User: Which surface does the antibody cover on this archaeal AsnC/Lrp ligand binding domain-containing protein?
Target: MIFIMFATANPERFADLFHLLRNMNVPEGIKIREKLEIFGKPDVVLVFEAPNEELASSFIEQFGRVSTVTTHLAMRVK
Starting Fv: VH: EVQLQQSGAELVKPGASVKLSCTASGFIFPRYFFHWVKQRPEQGLEWIGRIELHDGDTRYDPKFQGKATITADTSSNSAYLQVSSLTSEDTAVYYCARFDRRLGGMDYWGQGTSVTVSS VL: DIQMTQTTSSLSASLGDRVTISCRASQDVDNNVNWYQQKPDGTVKLLIYYTDELQSGVPSRFSGSGSGTDYSLTISNLEQEDVATYFCQQIGYYSSTFGGGTKLEIK

Structure prediction before any mutation:
Amino acid sequence: MIFIMFATANPERFADLFHLLRNMNVPEGIKIREKLEIFGKPDVVLVFEAPNEELASSFIEQFGRVSTVTTHLAMRVK
Amino acid sequence: EVQLQQSGAELVKPGASVKLSCTASGFIFPRYFFHWVKQRPEQGLEWIGRIELHDGDTRYDPKFQGKATITADTSSNSAYLQVSSLTSEDTAVYYCARFDRRLGGMDYWGQGTSVTVSS
Amino acid sequence: DIQMTQTTSSLSASLGDRVTISCRASQDVDNNVNWYQQKPDGTVKLLIYYTDELQSGVPSRFSGSGSGTDYSLTISNLEQEDVATYFCQQIGYYSSTFGGGTKLEIK
């Protein structure tokens, strides 16, 4: 299953967010596809694969301390 | 390669003002901040302030409020430091540095500009 | 205002030694602490950012550690080129403060 996480941080937390992105805990079963900085809002996009929504939700929890996070299930377009 | 080139040494009289420049080259734009740092002879580093090159947003250490003015010119990729009402305490080397918000650090520094305040 | 204190102003060590330079913040700075090297010629380089992350091109014998108010820089296997003054820094969006510096010499 493909998920897209959007993270937006207050300016004083940018270094904290990017430190976490460099040192994130990636559980078995999670595969990182894309990690992008946006010059605008949101600040970061993370595209990853997870076997189910429960593991995806557990994985993205670490980012909630340093940013506002939203996560969406996505599907490839044929 | 990233480079910060600072203007040349200044010899100035008490009560005058000086304007120092810092020109960046060799990096692709995302948003960066230019920081200014003072170092008096045989002393440590003092943070003066910074400017966001993109929007001109500035912040100063309270000790330099009204003493220092930081400006930028995005078309020339340059930042400037003006120091007013010069005294002997303003005799120092002044550094500019680039701040990368992703690191939370000042990753490239200029060579420094020596300012001597003398009668 | 946040104060950064390096209680050791100068330090003398031998080649090959391990040295540790300490820095204390007046309040919790949430790991937003950097370390800089200033060579005798005035050249300044970033060594460590965000407490313990090594800047690109910096030798791995440099390392950082700490949390809360207490931070340190460690130089293992000291080399002649490490003769410099070392500064800690707290830095945020609104302000920054440097420590007083620690001058390292080889005896």

Model: It covers the loop and helix from P11 to R22, plus the strand residue E37. Numbering is sequential along each chain. All structures and binding effects here are computed predictions, not measurements.

User: The first step is heavy-chain G104I + light-chain D52N. G104 grazes the target's A15, and D52 has no steady contact. What happens?

Model: Predicted binding is reduced, and no reliable pose emerges. Isoleucine may crowd CDR-H3, though either mutation could be responsible. The starting design remains the current lead.

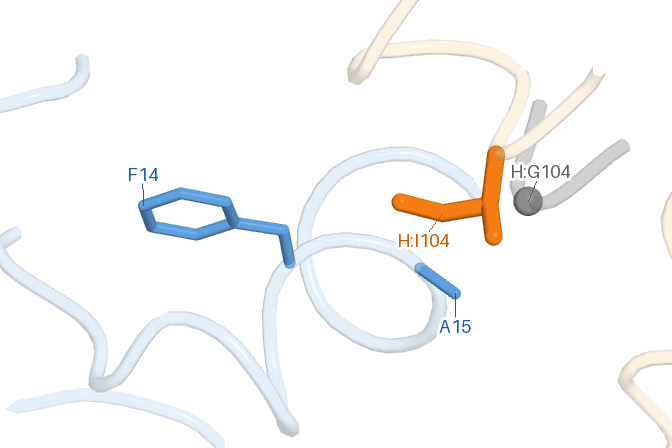
Heavy-chain G104I near F14 and A15, with the old side chain gray, the new one orange and target residues blue. Only one of the repeated predictions is pictured each time, with dashes for its possible hydrogen bonds; only those that persist from model to model count as bonds in the text.

User: What about heavy-chain R31K, in CDR-H1, where the arginine makes no lasting contact?

Model: Predicted binding is essentially unchanged. The lysine rests against the target's F39, to no evident benefit, and is not kept.

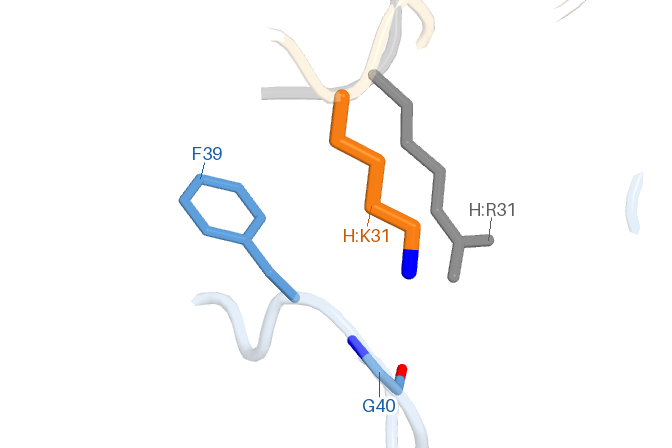
Heavy-chain R31K with target F39 and G40.

User: Next is heavy-chain H54F + R101K + R102V. H54 has no steady partner. In CDR-H3, both arginines form salt bridges with the target's E37; R101 also touches F14, while R102 touches F18 and hydrogen-bonds to R22 through backbone.

Model: This is predicted to improve binding and becomes the current lead. The pose shifts: K101 touches F14 and makes a backbone hydrogen bond with A15, V102 nestles against F14 and F18, and F54 stays unengaged. Heavy-chain R50 gains a salt bridge with E12. Valine plausibly suits the aromatic patch, but the credit is shared.

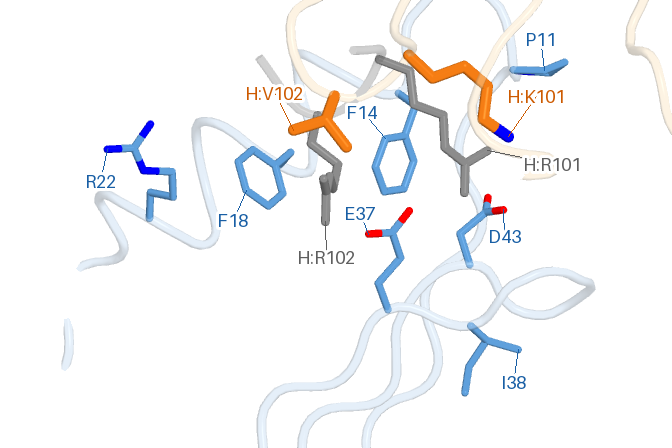
Heavy-chain R101K + R102V with target residues including F14, F18 and E37.

User: And light-chain Y50Q? This CDR-L2 tyrosine lies against the target's A15, D16 and H19, hydrogen-bonding to D16.

Model: Computed binding goes down. Glutamine only brushes A15 and D16, probably lacking the broad ring needed to cover the helix. Tyrosine stays.

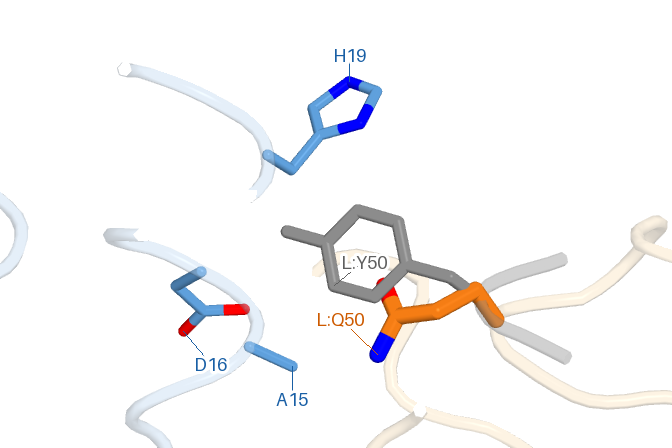
Light-chain Y50Q with target A15, D16 and H19.

User: Light-chain Y94S + S95P changes CDR-L3 residues with no steady target contact. Does it matter?

Model: Predicted binding is improved, making this the current lead. S94 meets the target's E12, while P95 stays out of contact. The pose shifts again, bringing heavy-chain I28 and F54 onto F39, and heavy-chain F33 onto F14. A smaller side chain beside a rigid proline may reshape the loop and reseat the antibody.

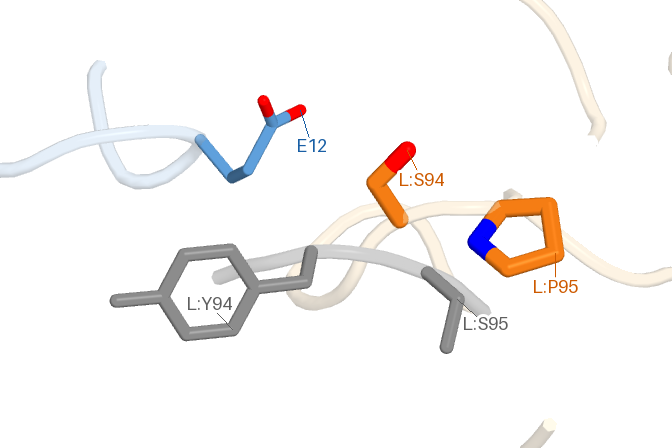
Light-chain Y94S + S95P with target E12.

User: What if heavy-chain V102R restores the arginine? The valine now touches the target's F18 and E37, with a backbone hydrogen bond to R22.

Model: The reversal is predicted to impair binding, so valine stays. Arginine retains those contacts and adds a salt bridge with E37, while light-chain D30 loses its packing against R13. Perhaps a compact nonpolar group fits here well enough to outweigh a charge pair.

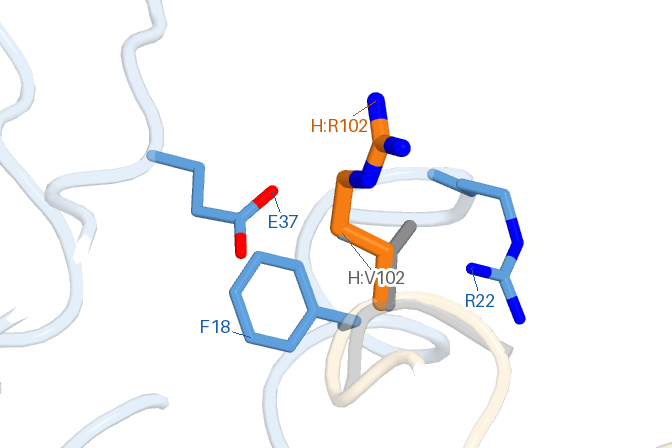
Heavy-chain V102R with target F18, R22 and E37.

User: How about light-chain Y50L + G92Y? Y50 covers the helix, and the backbone of G92, in CDR-L3, hydrogen-bonds to the target's R13.

Model: Computed binding goes down sharply, and the pair is dropped. With no dependable pose, the cause is uncertain: leucine removes the ring and hydroxyl, while tyrosine may not fit in glycine's space.

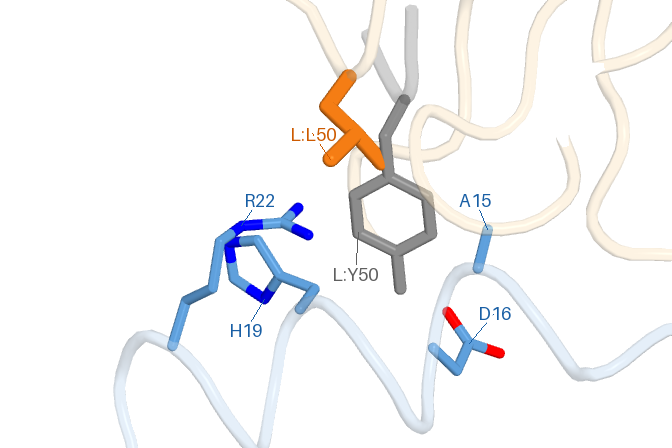
Light-chain Y50L with target A15, D16, H19 and R22.

User: Consider heavy-chain R59N + K101R + light-chain Y50E. R59 pairs with the target's E12. K101 now touches F14, F18 and E37, bonds to the I38 and G40 backbone, and pairs with D43. Y50 still bonds to D16.

Model: Predicted binding is greatly reduced, and the current lead stands. N59 loses the salt bridge, and E50 puts a negative charge beside D16. R101 pairs with E37 and D43 but gives up F18 and G40. Poorer charge matching is a likely contributor.

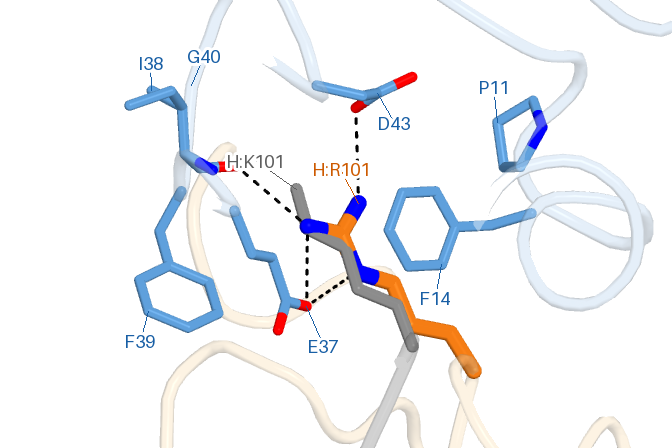
Heavy-chain K101R with target residues including F14, E37, I38 and D43.

User: And heavy-chain E52D + L103Q + light-chain Y50W? E52 skims the target's G40 and K41, L103 skims A15, and Y50 holds its helix contacts.

Model: Computed binding goes down steeply, so none is kept. D52 loses contact and Q103 still skims A15. Tryptophan covers the same helix residues but hydrogen-bonds to H19 instead of D16, and heavy-chain K101 slips off F18 and E37. The larger ring might disturb the fit, though its effect is not isolated.

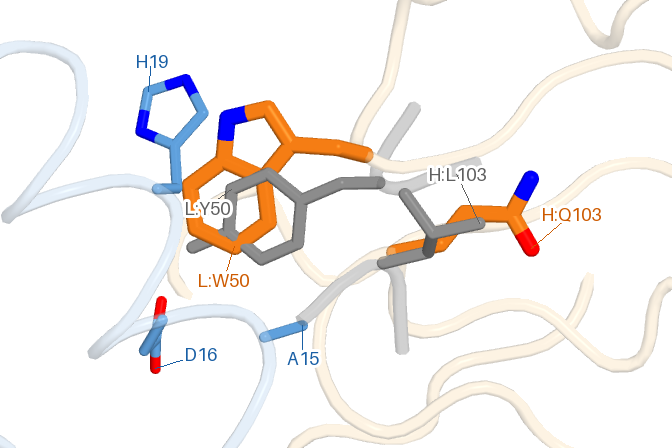
Light-chain Y50W + heavy-chain L103Q with target A15, D16 and H19.

User: What does light-chain G92D do alone, at the backbone contact with the target's R13?

Model: It is predicted to impair binding severely, leaving no trustworthy pose. Although aspartate could in principle attract R13, this position probably needs glycine's small size or backbone freedom, which would also fit the G92Y result. Glycine stays.

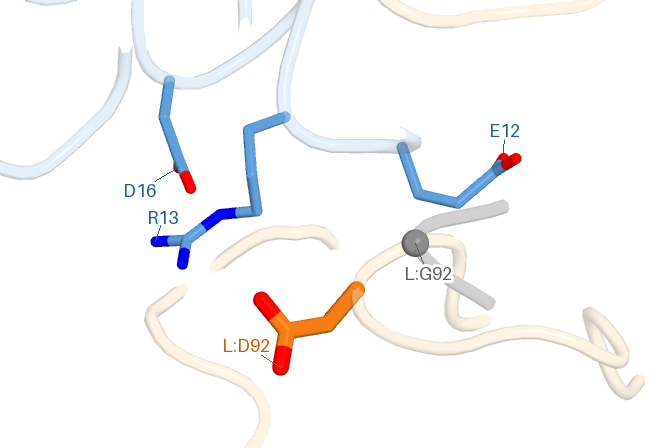
Light-chain G92D with target E12, R13 and D16.

User: Next comes light-chain Y50F + Y93R. Y50 hydrogen-bonds to the target's D16, and Y93 lies against R13 and hydrogen-bonds to it.

Model: Predicted binding is reduced by a wide margin, with no convincing pose, and both tyrosines stay. Phenylalanine lacks the hydroxyl for D16, and arginine could repel R13; either might be the cause.

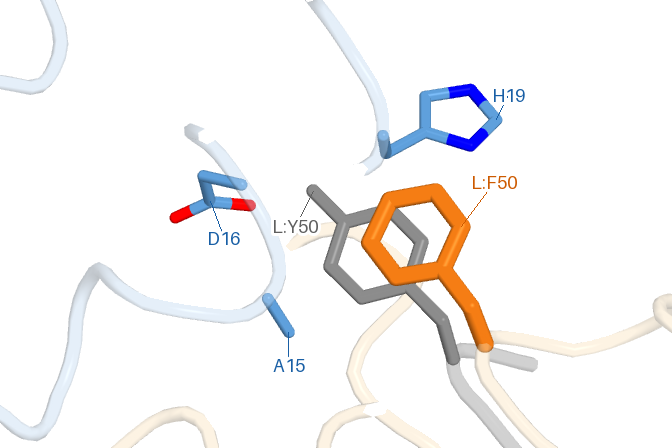
Light-chain Y50F with target A15, D16 and H19.

User: What about heavy-chain R50K + L103I? R50, in CDR-H2, now only grazes the target's E12, as L103 does A15.

Model: Computed binding goes up, and this becomes the current lead. K50 forms a salt bridge with E12, while I103 remains marginal. The lysine may simply place its charge better.

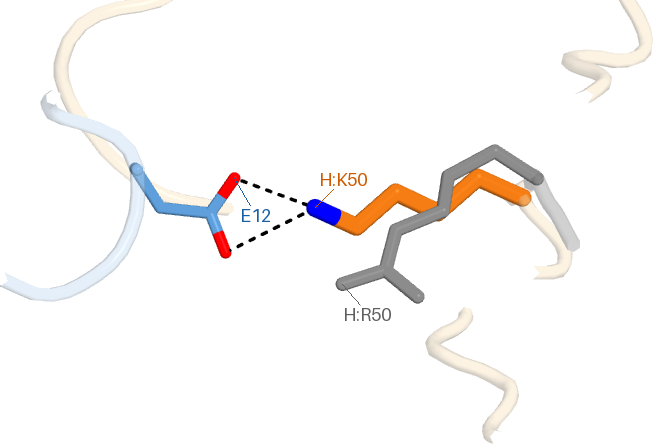
Heavy-chain R50K + L103I with target E12.

User: And heavy-chain I103L, undoing the mutation at that faint contact with the target's A15?

Model: Predicted binding is about the same. Leucine also just brushes A15, which points to R50K as the source of the previous gain. The current lead keeps I103.

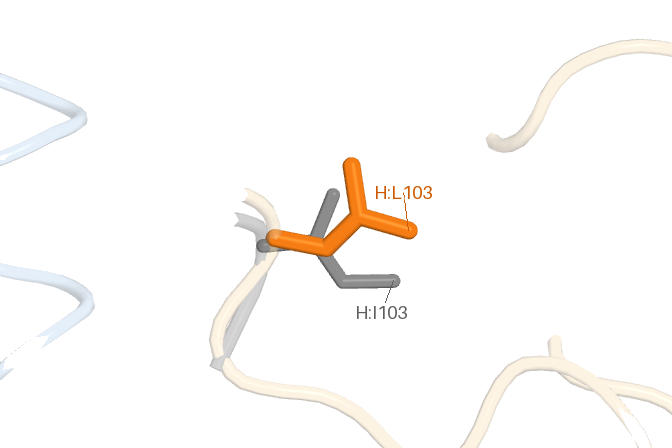
Heavy-chain I103L, with no target residue close enough to be drawn.

User: Heavy-chain R31K comes up again. R31 now touches the target's F39 and forms a salt bridge with E37.

Model: This time it is predicted to improve binding and joins the current lead. Lysine keeps both interactions and also packs against E37. The intervening pose shifts have probably brought this position close enough for side-chain shape to matter.

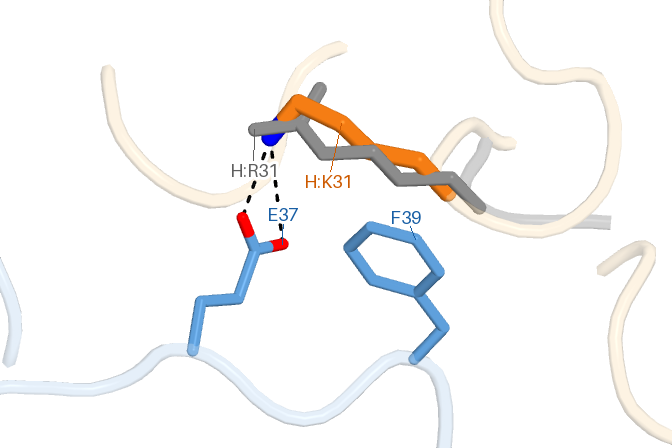
Heavy-chain R31K with target E37 and F39.

User: How does heavy-chain V102M + light-chain N32Y fare? V102 sits against the target's F18 and E37, and N32, in CDR-L1, hydrogen-bonds to D16.

Model: Predicted binding is heavily reduced, and the pair is discarded. Methionine keeps valine's contacts, and Y32 reaches R13, A15 and D16. However, light-chain Y50 stops packing on D16, light-chain E53 loses its salt bridge with R22, and light-chain S94 leaves E12. The added bulk may displace established contacts.

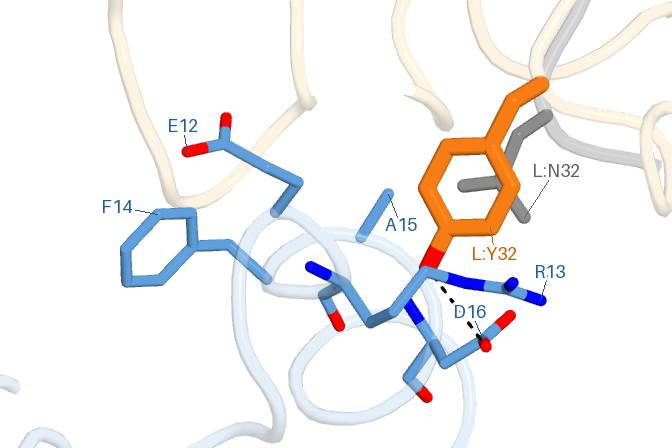
Light-chain N32Y with the target stretch from E12 to D16.

User: And light-chain Y50L + S94R? Y50 spans the target's A15, D16 and H19, and S94 touches E12.

Model: Computed binding goes down, so the current lead is retained. Leucine keeps A15 and H19 but loses D16. R94 forms a salt bridge with E12 while heavy-chain R59 loses its own, so the new pair may merely replace an old one. Light-chain E53 also loses its salt bridge with R22.

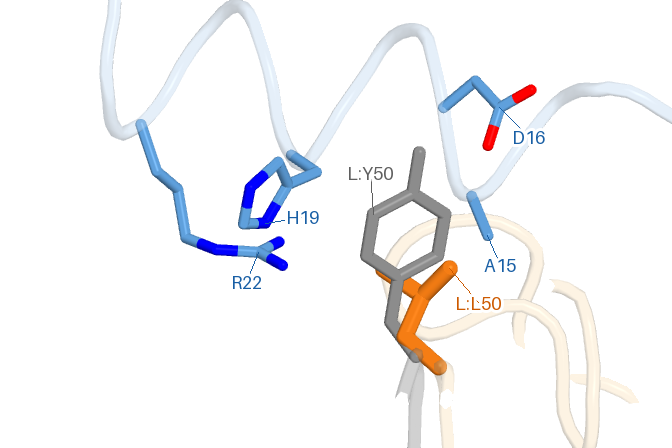
Light-chain Y50L with target A15, D16, H19 and R22.

User: Which design is best overall?

Model: The one carrying heavy-chain R31K + R50K + H54F + R101K + R102V + L103I and light-chain Y94S + S95P. Its predicted binding is greatly improved over the start, with a confidently modelled interface.
Final Fv: VH: EVQLQQSGAELVKPGASVKLSCTASGFIFPKYFFHWVKQRPEQGLEWIGKIELFDGDTRYDPKFQGKATITADTSSNSAYLQVSSLTSEDTAVYYCARFDKVIGGMDYWGQGTSVTVSS VL: DIQMTQTTSSLSASLGDRVTISCRASQDVDNNVNWYQQKPDGTVKLLIYYTDELQSGVPSRFSGSGSGTDYSLTISNLEQEDVATYFCQQIGYSPSTFGGGTKLEIK

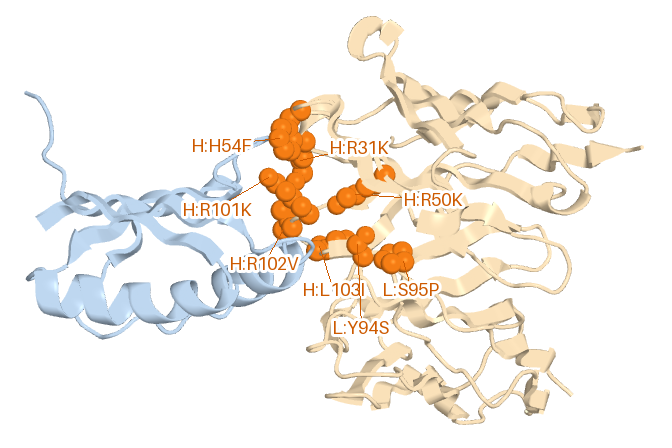
The final complex, with the target pale blue, the binder pale orange and side chains that differ from the start as orange spheres.

User: What does this target want from a binder?

Model: The predictions favor well-placed positive charges on the heavy chain: K31 for the target's E37, K50 and R59 for E12, and K101 for D43 and the nearby backbone. They also favor nonpolar cover, with compact heavy-chain V102 on F18, heavy-chain F33 on F14, and heavy-chain I28 and F54 on F39.

On the light chain, they favor Y50 across the helix, N32 bonding to D16, E53 pairing with R22, and D30, G92 and Y93 around R13, followed by S94 and P95.

They disfavor replacing light-chain Y50 or G92, restoring arginine at heavy-chain 102 and, less certainly, adding bulk at light-chain 32 or heavy-chain 104. An extra salt bridge does not guarantee better predicted binding, especially when existing contacts are lost.